# Design review: an antibody Fv against the Arf-GAP domain of alpha-protein kinase 1

The target was the Arf-GAP domain of alpha-protein kinase 1 from Dictyostelium discoideum.

Target sequence: DPNYGLLRSLFQDPNNQCCAECNSANVPYVCIKLGVFICPTCAHFLSTLGFKVRPIMGSSFSEEDISRLQSIGNLVSKQFWLARWTPMDIVMPPPEDPNLESFLRLKYIEKRWTSSLSTSD

Starting Fv: VH: QVQLQQSGPRLVRPSQTLSLTCAISGDSVSSNSYAWSWIRQSPSRGLEWLGRTFYIFKWFNDYAVSVKSRITVNPDTSRNQFTLQLNSVTPEDTALYYCARLKNVEDTIFFYADYWGQGTLVTVSS VL: QSALTQPASVSGSPGQSITISCTGTSSDIGGFDSFSWYQQHPDKAPKVLLYEVSKRASGVSSRFSGSKSGNTASLTISGLQAEDQADYHCSSVTKSGHEVFGGGTKLTVL

Co-folded model of the target and the binder:
Amino acid sequence: DPNYGLLRSLFQDPNNQCCAECNSANVPYVCIKLGVFICPTCAHFLSTLGFKVRPIMGSSFSEEDISRLQSIGNLVSKQFWLARWTPMDIVMPPPEDPNLESFLRLKYIEKRWTSSLSTSD
Amino acid sequence: QVQLQQSGPRLVRPSQTLSLTCAISGDSVSSNSYAWSWIRQSPSRGLEWLGRTFYIFKWFNDYAVSVKSRITVNPDTSRNQFTLQLNSVTPEDTALYYCARLKNVEDTIFFYADYWGQGTLVTVSS
Amino acid sequence: QSALTQPASVSGSPGQSITISCTGTSSDIGGFDSFSWYQQHPDKAPKVLLYEVSKRASGVSSRFSGSKSGNTASLTISGLQAEDQADYHCSSVTKSGHEVFGGGTKLTVL
């Protein structure tokens, strides 16, 4: 499966080997729309916020899915969504912290830390 | 089709390590489609998921909080099997131990056990 | 204590329909969107009956059906038969990606 091979190549990037949201080393899920590799807890919270999450194991990936993950990934996603975040803001929650839900809402729904001009999506 | 065949000692003394093996036929332990898990059953606690190992470009492990400090689940690709090691056992670890294959529910975080081993009753006793 | 609560036992007569409930009682359950059900005969390993609330595993009779309402899943067995006498376990997945099981329900066919 060539798309699985491309996904393997993306996973070799160290940024994609830790959860985009909490830095957990356990990253069995992706969110295609956000272009990120994530842990089970963050996958749960993103799902409750309305994002579709996909287990890497046992799933099919289209060429469009792979292209989106290639163009984004955990590093680029962080640079976009946390562009204005500084250490003086809310502390990034550690793995499995229940505060991840409110943090991710601020990040993705309220778009608190994107650049000065946010889009309607 | 897919079969999971368990083996290992049935009596373990307190403070020792419980060690069980699950041999897989009809599938590969390094499959990118399934995870491999251990589940135990006792009258007082019912069915209890212990942990899993799975392969997504590298090996991952995931362990239940109740046993996380004592458990290791290891794949063995050359023998197409996976093992359970549970350290420092007490009589409360006496249970019927099952290995199982886990299948993900597409586009969700959920999964279920679609194939189970035959079970191994392990008694922890002096 | 289990994050999923089932009645300890239920009974029915041949030909009747019975329902076994499974209620999520912990915020640790991953949103109550999916439940699985396992049948376990004495001295046998469990086998999956239903997954994703209502989807039957391969080879499972259409007499077994599933539903959910809020945080409660239900397994319904119609046309009850003697061989349905078994333990029934529900399961789901926690927010941390760990499987959890209900305490089990012993079905007796009278």

The site comprised a helical patch (Y4, L7, R8, F11), a second helical stretch from P40 to T48, strand residue Y29, and loops including N26 to P28, K52 to S59 and E96.

Numbering is sequential along each chain. Binder residues are marked VH or VL, and unmarked residues are the target's. Each mutant was built on the incumbent, the best design so far. All structures and binding effects were computed, not measured.

## Mutant 1

The substitutions were VH F54Y, VH L102E and VH I109V. The phenylalanine lay against P28 and M57, the leucine had no steady contact, and the isoleucine met Y29, A43 and H44. In silico, the set left affinity about unchanged. The tyrosine hydrogen-bonded to N26, while the valine lacked its predecessor's backbone bond to Y29, possibly an even trade.

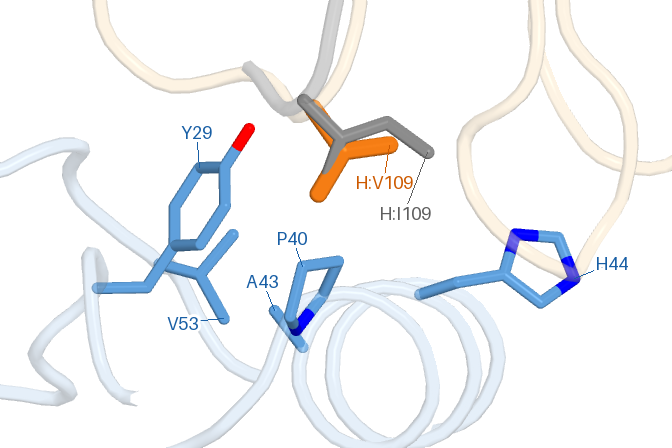
VH I109V beside Y29, A43 and H44, with the old side chain gray, the new one orange and target residues blue. In every panel, a dashed line is a polar contact in that particular model; only those that persist from model to model count as bonds in the text.

## Mutant 2

VH F54Y came with VL K95R and VL S96R. The lysine rested on H44, and the serine grazed P40, T41 and E96. Swapping these in gave a weaker predicted binder. The arginines formed salt bridges to E101 and E96 respectively, while VH N104 lost its hydrogen bond to M57. The contacts offered no clear explanation.

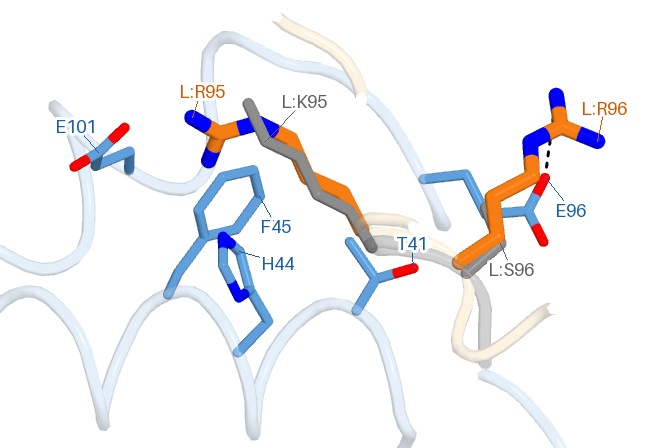
VL K95R and VL S96R with T41, H44, E96 and E101.

## Mutant 3

VH F60R replaced a ring touching F11, N26 and V27, and VL G31D a glycine skimming H44. Carrying both, the Fv was predicted to bind like the incumbent. The arginine kept only F11, but a new backbone bond between VH T108 and V53 may have compensated.

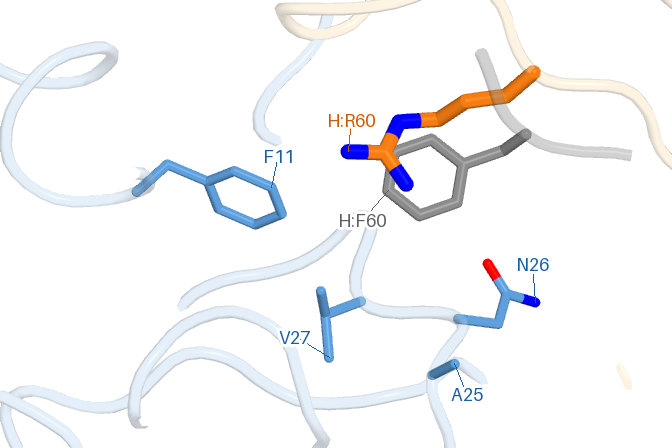
VH F60R near F11, N26 and V27.

## Mutant 4

This mutant combined VH S33K, VH F60W and VH I109L. The serine brushed M57 and G58, the phenylalanine met F11, and the isoleucine sat against Y29 and H44. Together they rendered the modelled binder neither more nor less potent. Tryptophan added A25 and leucine added V53, perhaps offset by the lost backbone bond to Y29.

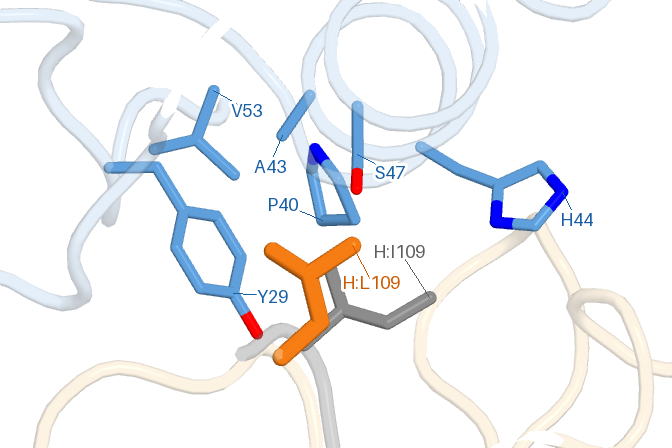
VH I109L among Y29, A43, H44 and V53.

## Mutant 5

VH S33D and VH T108Y changed the serine beside G58 and a threonine lightly touching Y29, V53 and P55. For this pair, predicted binding got far worse. Neither new residue made firm contact, and VH I109 lost its backbone bond to Y29. Tyrosine's bulk may have disturbed CDR-H3, but the contacts did not explain so large a drop.

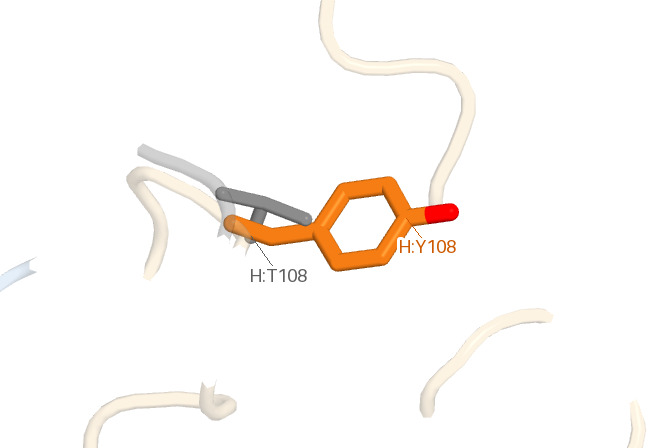
VH T108Y, with no target residue close enough to draw.

## Mutant 6

VH S33E and VH Y55D, both at glancing contacts with M57, accompanied VH F57M, whose original ring nestled among Y4, L7, R8 and F11. Computed affinity fell sharply. Methionine reached the same residues, but a flexible chain may fit this aromatic patch less well than a flat ring. Either new acid could also have contributed.

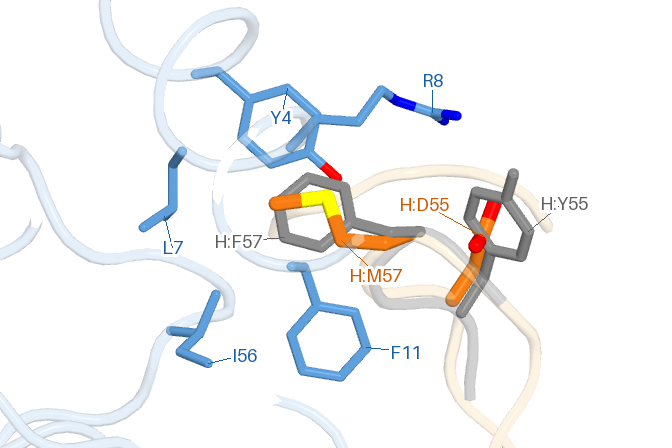
VH F57M and VH Y55D with Y4, L7, R8 and F11.

## Mutant 7

The substitutions were VH S33K, VH N104H and VL G97D. The asparagine touched P55 and hydrogen-bonded to the M57 backbone, while the serine just reached G58 and the glycine P40. Swapping in the trio left a stronger predicted binder, which became the incumbent.

Lysine settled against G58, and histidine against Y29, P55 and M57. Aspartate accepted hydrogen bonds from Y29 and H44 where glycine had offered no side chain. Fuller engagement of Y29 plausibly helped, though no substitution was isolated.

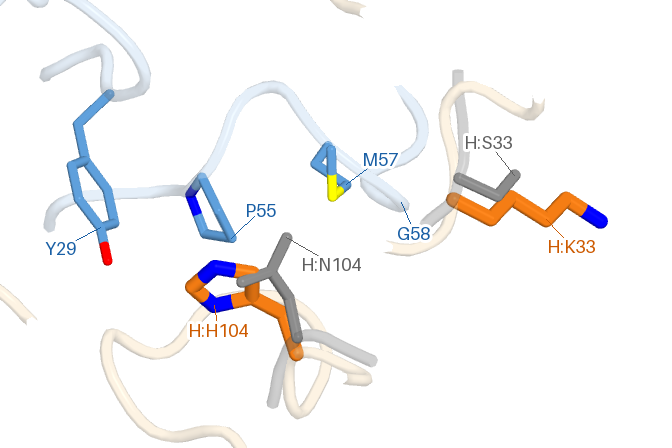
VH N104H and VH S33K with Y29, P55, M57 and G58.

## Mutant 8

VH I109V shortened a side chain touching Y29, H44 and V53, and VL K95R replaced a lysine lying on H44 and F45. With both, the Fv was expected to bind like the incumbent. Valine exchanged V53 for A43, and arginine preserved the lysine's contacts, including backbone bonds to T41. Both changes appeared conservative.

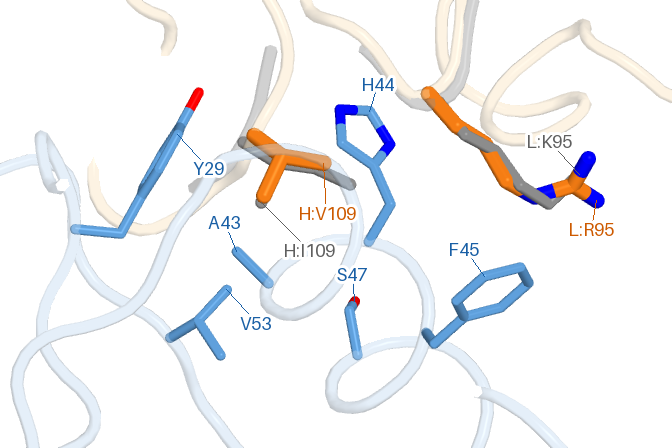
VL K95R and VH I109V with Y29, H44, F45 and V53.

## Mutant 9

VH K33F, VH D107W and VL S96V replaced a lysine against G58, an aspartate salt-bridged to R54 and a serine hydrogen-bonded to E96. They rendered the binder less potent in the prediction. All three new side chains touched the target, but those polar bonds disappeared. Hydrophobic groups probably suited the charged surface poorly, even though VH E106 took over the bridge to R54.

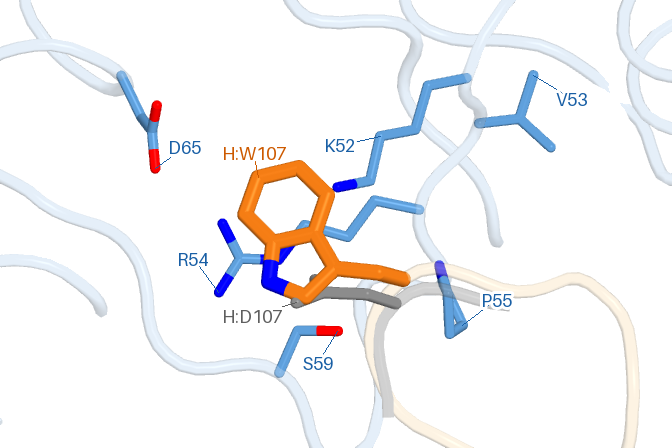
VH D107W beside K52, R54 and S59.

## Mutant 10

VH F60R was paired with VL K95R. The phenylalanine by then only skimmed F11 and A25 to V27, while the lysine engaged T41, H44 and F45. Here predicted binding got slightly better, and both substitutions were carried forward. The arginines made much the same contacts as their predecessors, leaving the small gain unexplained.

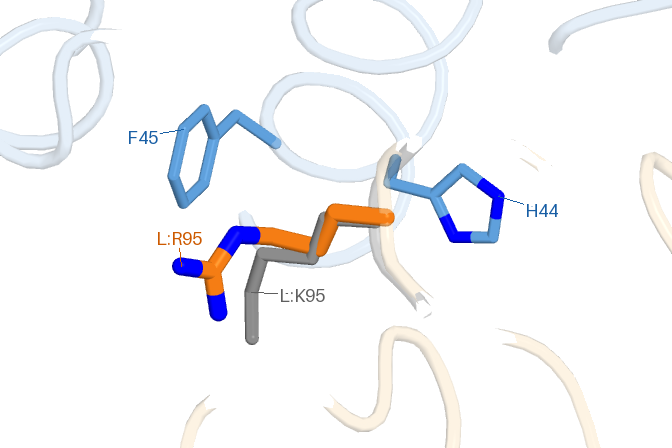
VL K95R against H44 and F45.

## Mutant 11

VH F54Y altered a ring on M57, while VH R60Q and VL S96A altered loose contacts near F11 and T41 respectively. In silico, affinity held about level. Tyrosine again hydrogen-bonded to N26. Glutamine and alanine stayed marginal, suggesting that the side chains they replaced had contributed little.

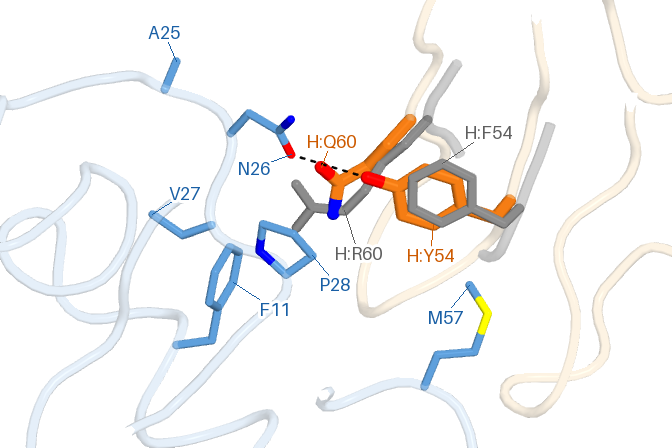
VH F54Y and VH R60Q with F11, N26 and M57.

## Mutant 12

This mutant carried VH N32V, VH F57D and VH R60I. The asparagine touched Y4 and G58, the phenylalanine covered Y4, L7, R8, F11 and I56, and the arginine grazed F11. The swap left a far weaker predicted binder. Valine retained the backbone bond to G58, but aspartate kept only R8 and F11. Replacing a large ring with a short acid on a mostly nonpolar patch was the likeliest cause.

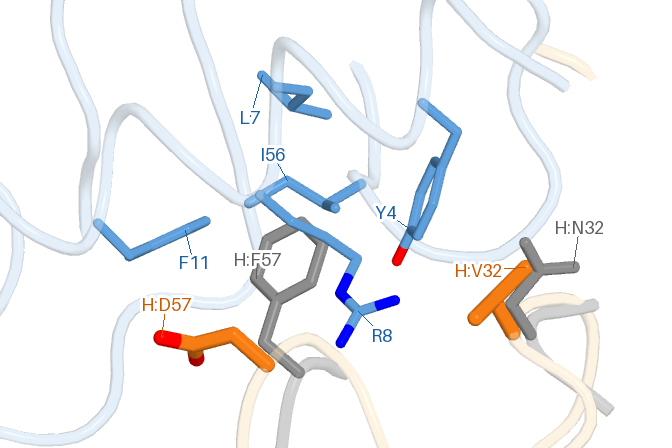
VH F57D and VH N32V with Y4, L7, R8, F11 and I56.

## Mutant 13

VH H104R, VH I109V and VL R95H changed residues resting on Y29 and P55, on Y29, H44 and V53, and on H44 and F45, respectively. Carrying them, the modelled Fv bound like the incumbent. Arginine hydrogen-bonded to Y29, valine still met that ring, and histidine kept H44 and F45. These positions apparently accepted alternatives covering the same surface.

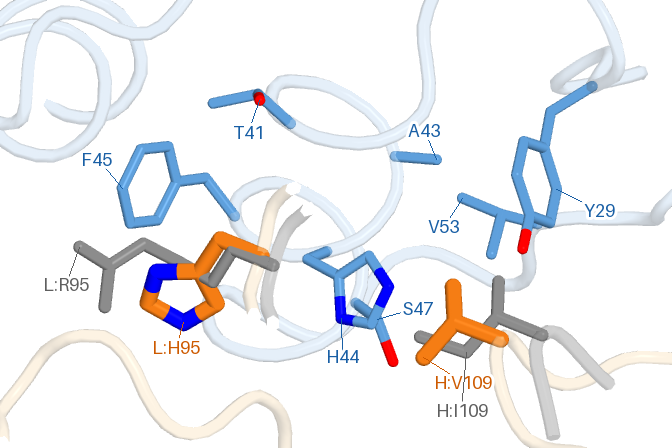
VH I109V and VL R95H with Y29, T41, H44 and F45.

## Mutant 14

VH F57Q and VH D107Q replaced the ring on the Y4 to F11 patch and the acid paired with R54. They rendered the binder less potent by computation. VH Q57 retained only F11, while VH Q107 hydrogen-bonded to K52, R54 and S60. Lost nonpolar packing, the lost salt bridge or both could account for the decline.

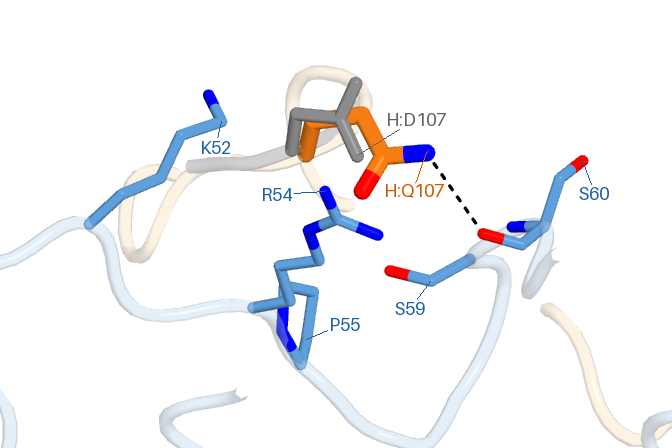
VH D107Q with K52, R54 and S60.

## Mutant 15

VH F54Y joined VL G31D and VL S96D. The phenylalanine lay on M57, the glycine had no lasting contact, and the serine brushed P40, T41 and E96. With this set, predicted binding got slightly better, making it the incumbent. VL D96 hydrogen-bonded to T41, which may have outweighed its closeness to the like-charged E96. The other new residues made only faint contact, though their share could not be separated.

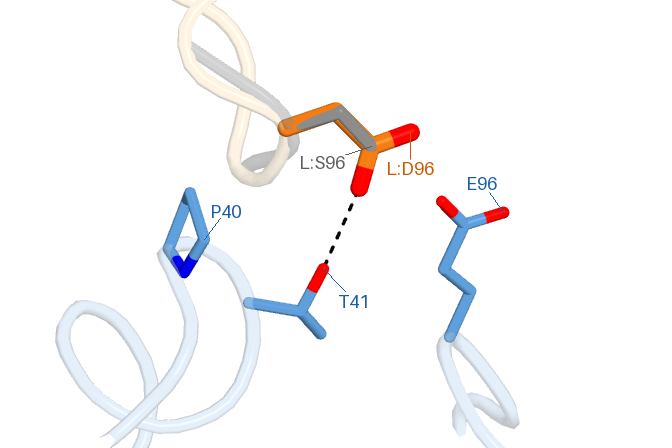
VL S96D near P40, T41 and E96.

## Mutant 16

VH I109V, at the contact with Y29, H44 and V53, came with VL F32H and VL S54T, where neither original residue steadily touched the target. In silico, affinity dropped. Valine kept its neighbours and added A43, and both VL residues stayed clear. VH H104 lost M57 and VH D107 lost its backbone bond to K52, so the effect may have been indirect.

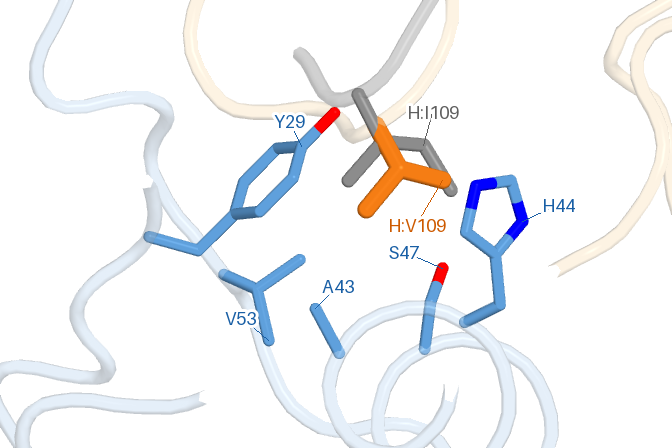
VH I109V with Y29, A43, H44 and V53.

## Mutant 17

VH Y55W, VH T108I and VL T94Y enlarged residues that skimmed Y4 and R8, the K52 loop, and H44, respectively. Swapping them in produced a weaker predicted binder. Both VH side chains lost contact, and VH E106 replaced VH D107 as the partner of R54. The added bulk may have shifted the loops without adding useful packing.

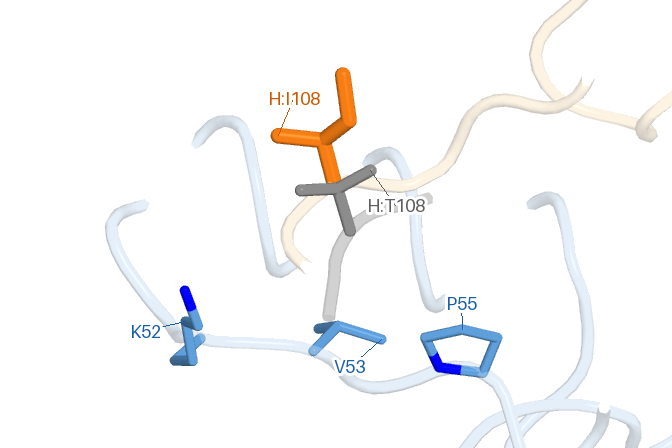
VH T108I near K52, V53 and P55.

## Mutant 18

VH I109V was combined with VL T94D and VL D96R. The isoleucine touched Y29, H44 and V53, the threonine grazed H44, and the aspartate bonded to T41. Carrying these, the Fv was expected to match the incumbent. Arginine lay against E96 without a salt bridge, and a backbone bond from VL D94 to H44 perhaps made up for the lost T41 bond.

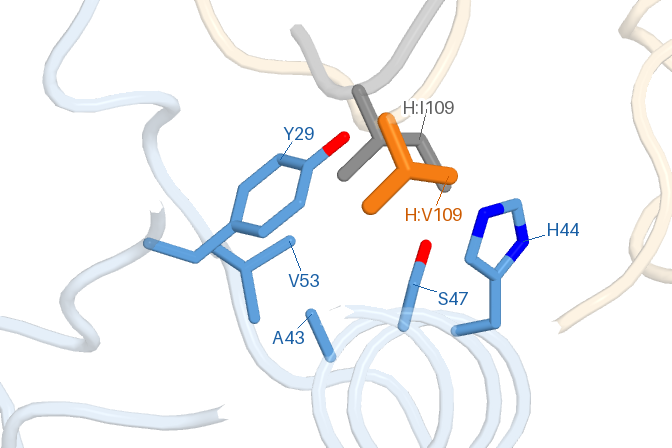
VH I109V beside Y29, A43, H44 and S47.

## Mutant 19

VH I109V and VL F32H changed the isoleucine on Y29, H44 and V53 and a phenylalanine without steady contact. For this pair, computed binding got slightly worse. Histidine reached H44, but valine lost H44 and V53, and VL D97 lost its hydrogen bond to H44. Since the valine had appeared in several neutral mutants, the histidine or the combination seemed the likelier cause.

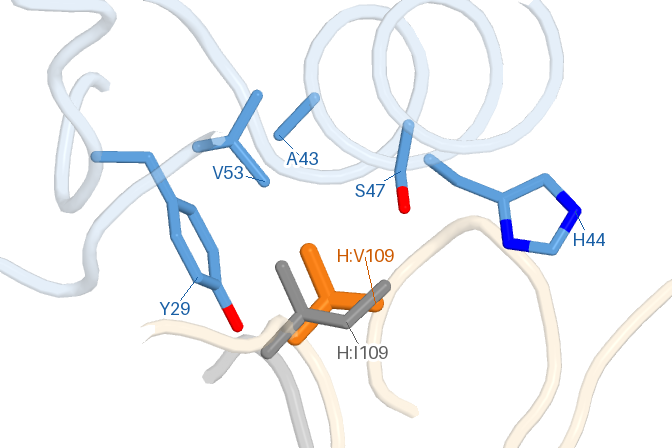
VH I109V among Y29, H44, S47 and V53.

## The best design

Mutant 15 was the overall best, predicted to bind far better than the start and with a confidently modelled interface. It carried VH S33K, VH F54Y, VH F60R, VH N104H, VL G31D, VL K95R, VL S96D and VL G97D.

Final Fv: VH: QVQLQQSGPRLVRPSQTLSLTCAISGDSVSSNKYAWSWIRQSPSRGLEWLGRTYYIFKWRNDYAVSVKSRITVNPDTSRNQFTLQLNSVTPEDTALYYCARLKHVEDTIFFYADYWGQGTLVTVSS VL: QSALTQPASVSGSPGQSITISCTGTSSDIGDFDSFSWYQQHPDKAPKVLLYEVSKRASGVSSRFSGSKSGNTASLTISGLQAEDQADYHCSSVTRDDHEVFGGGTKLTVL

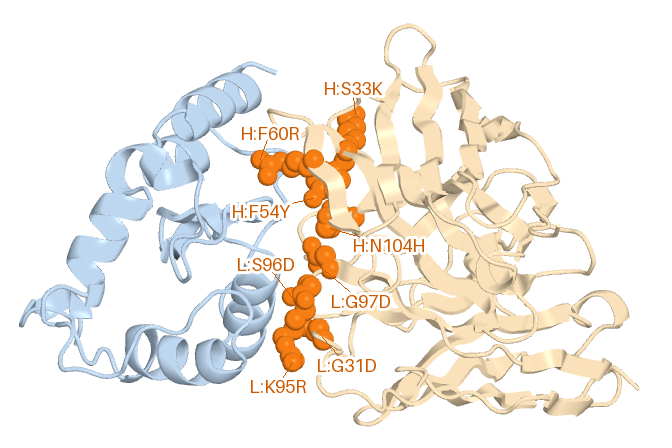
The final complex, with the target pale blue, the binder pale orange and side chains differing from the start as orange spheres.

## What the target wants

The predictions favored an aromatic ring at VH 57, covering Y4, L7, R8, F11 and I56, and an acid at VH 107, facing R54. Every mutant replacing either lost predicted affinity, although each carried other substitutions too.

Around Y29 and H44, they favored histidine at VH 104 and aspartate at VL 97, which arrived together with lysine at VH 33 beside G58. VH 109 suited a branched aliphatic residue, with no evident advantage for valine or leucine over isoleucine. VL 95 accepted lysine, arginine or histidine against H44 and F45, while VH 60 and VL 96 tolerated varied side chains.

The predictions argued against sets that enlarged VH 108, replaced VH Y55, put an acid at VH 33 or placed histidine at VL 32. Added salt bridges alone were no assurance of better computed binding.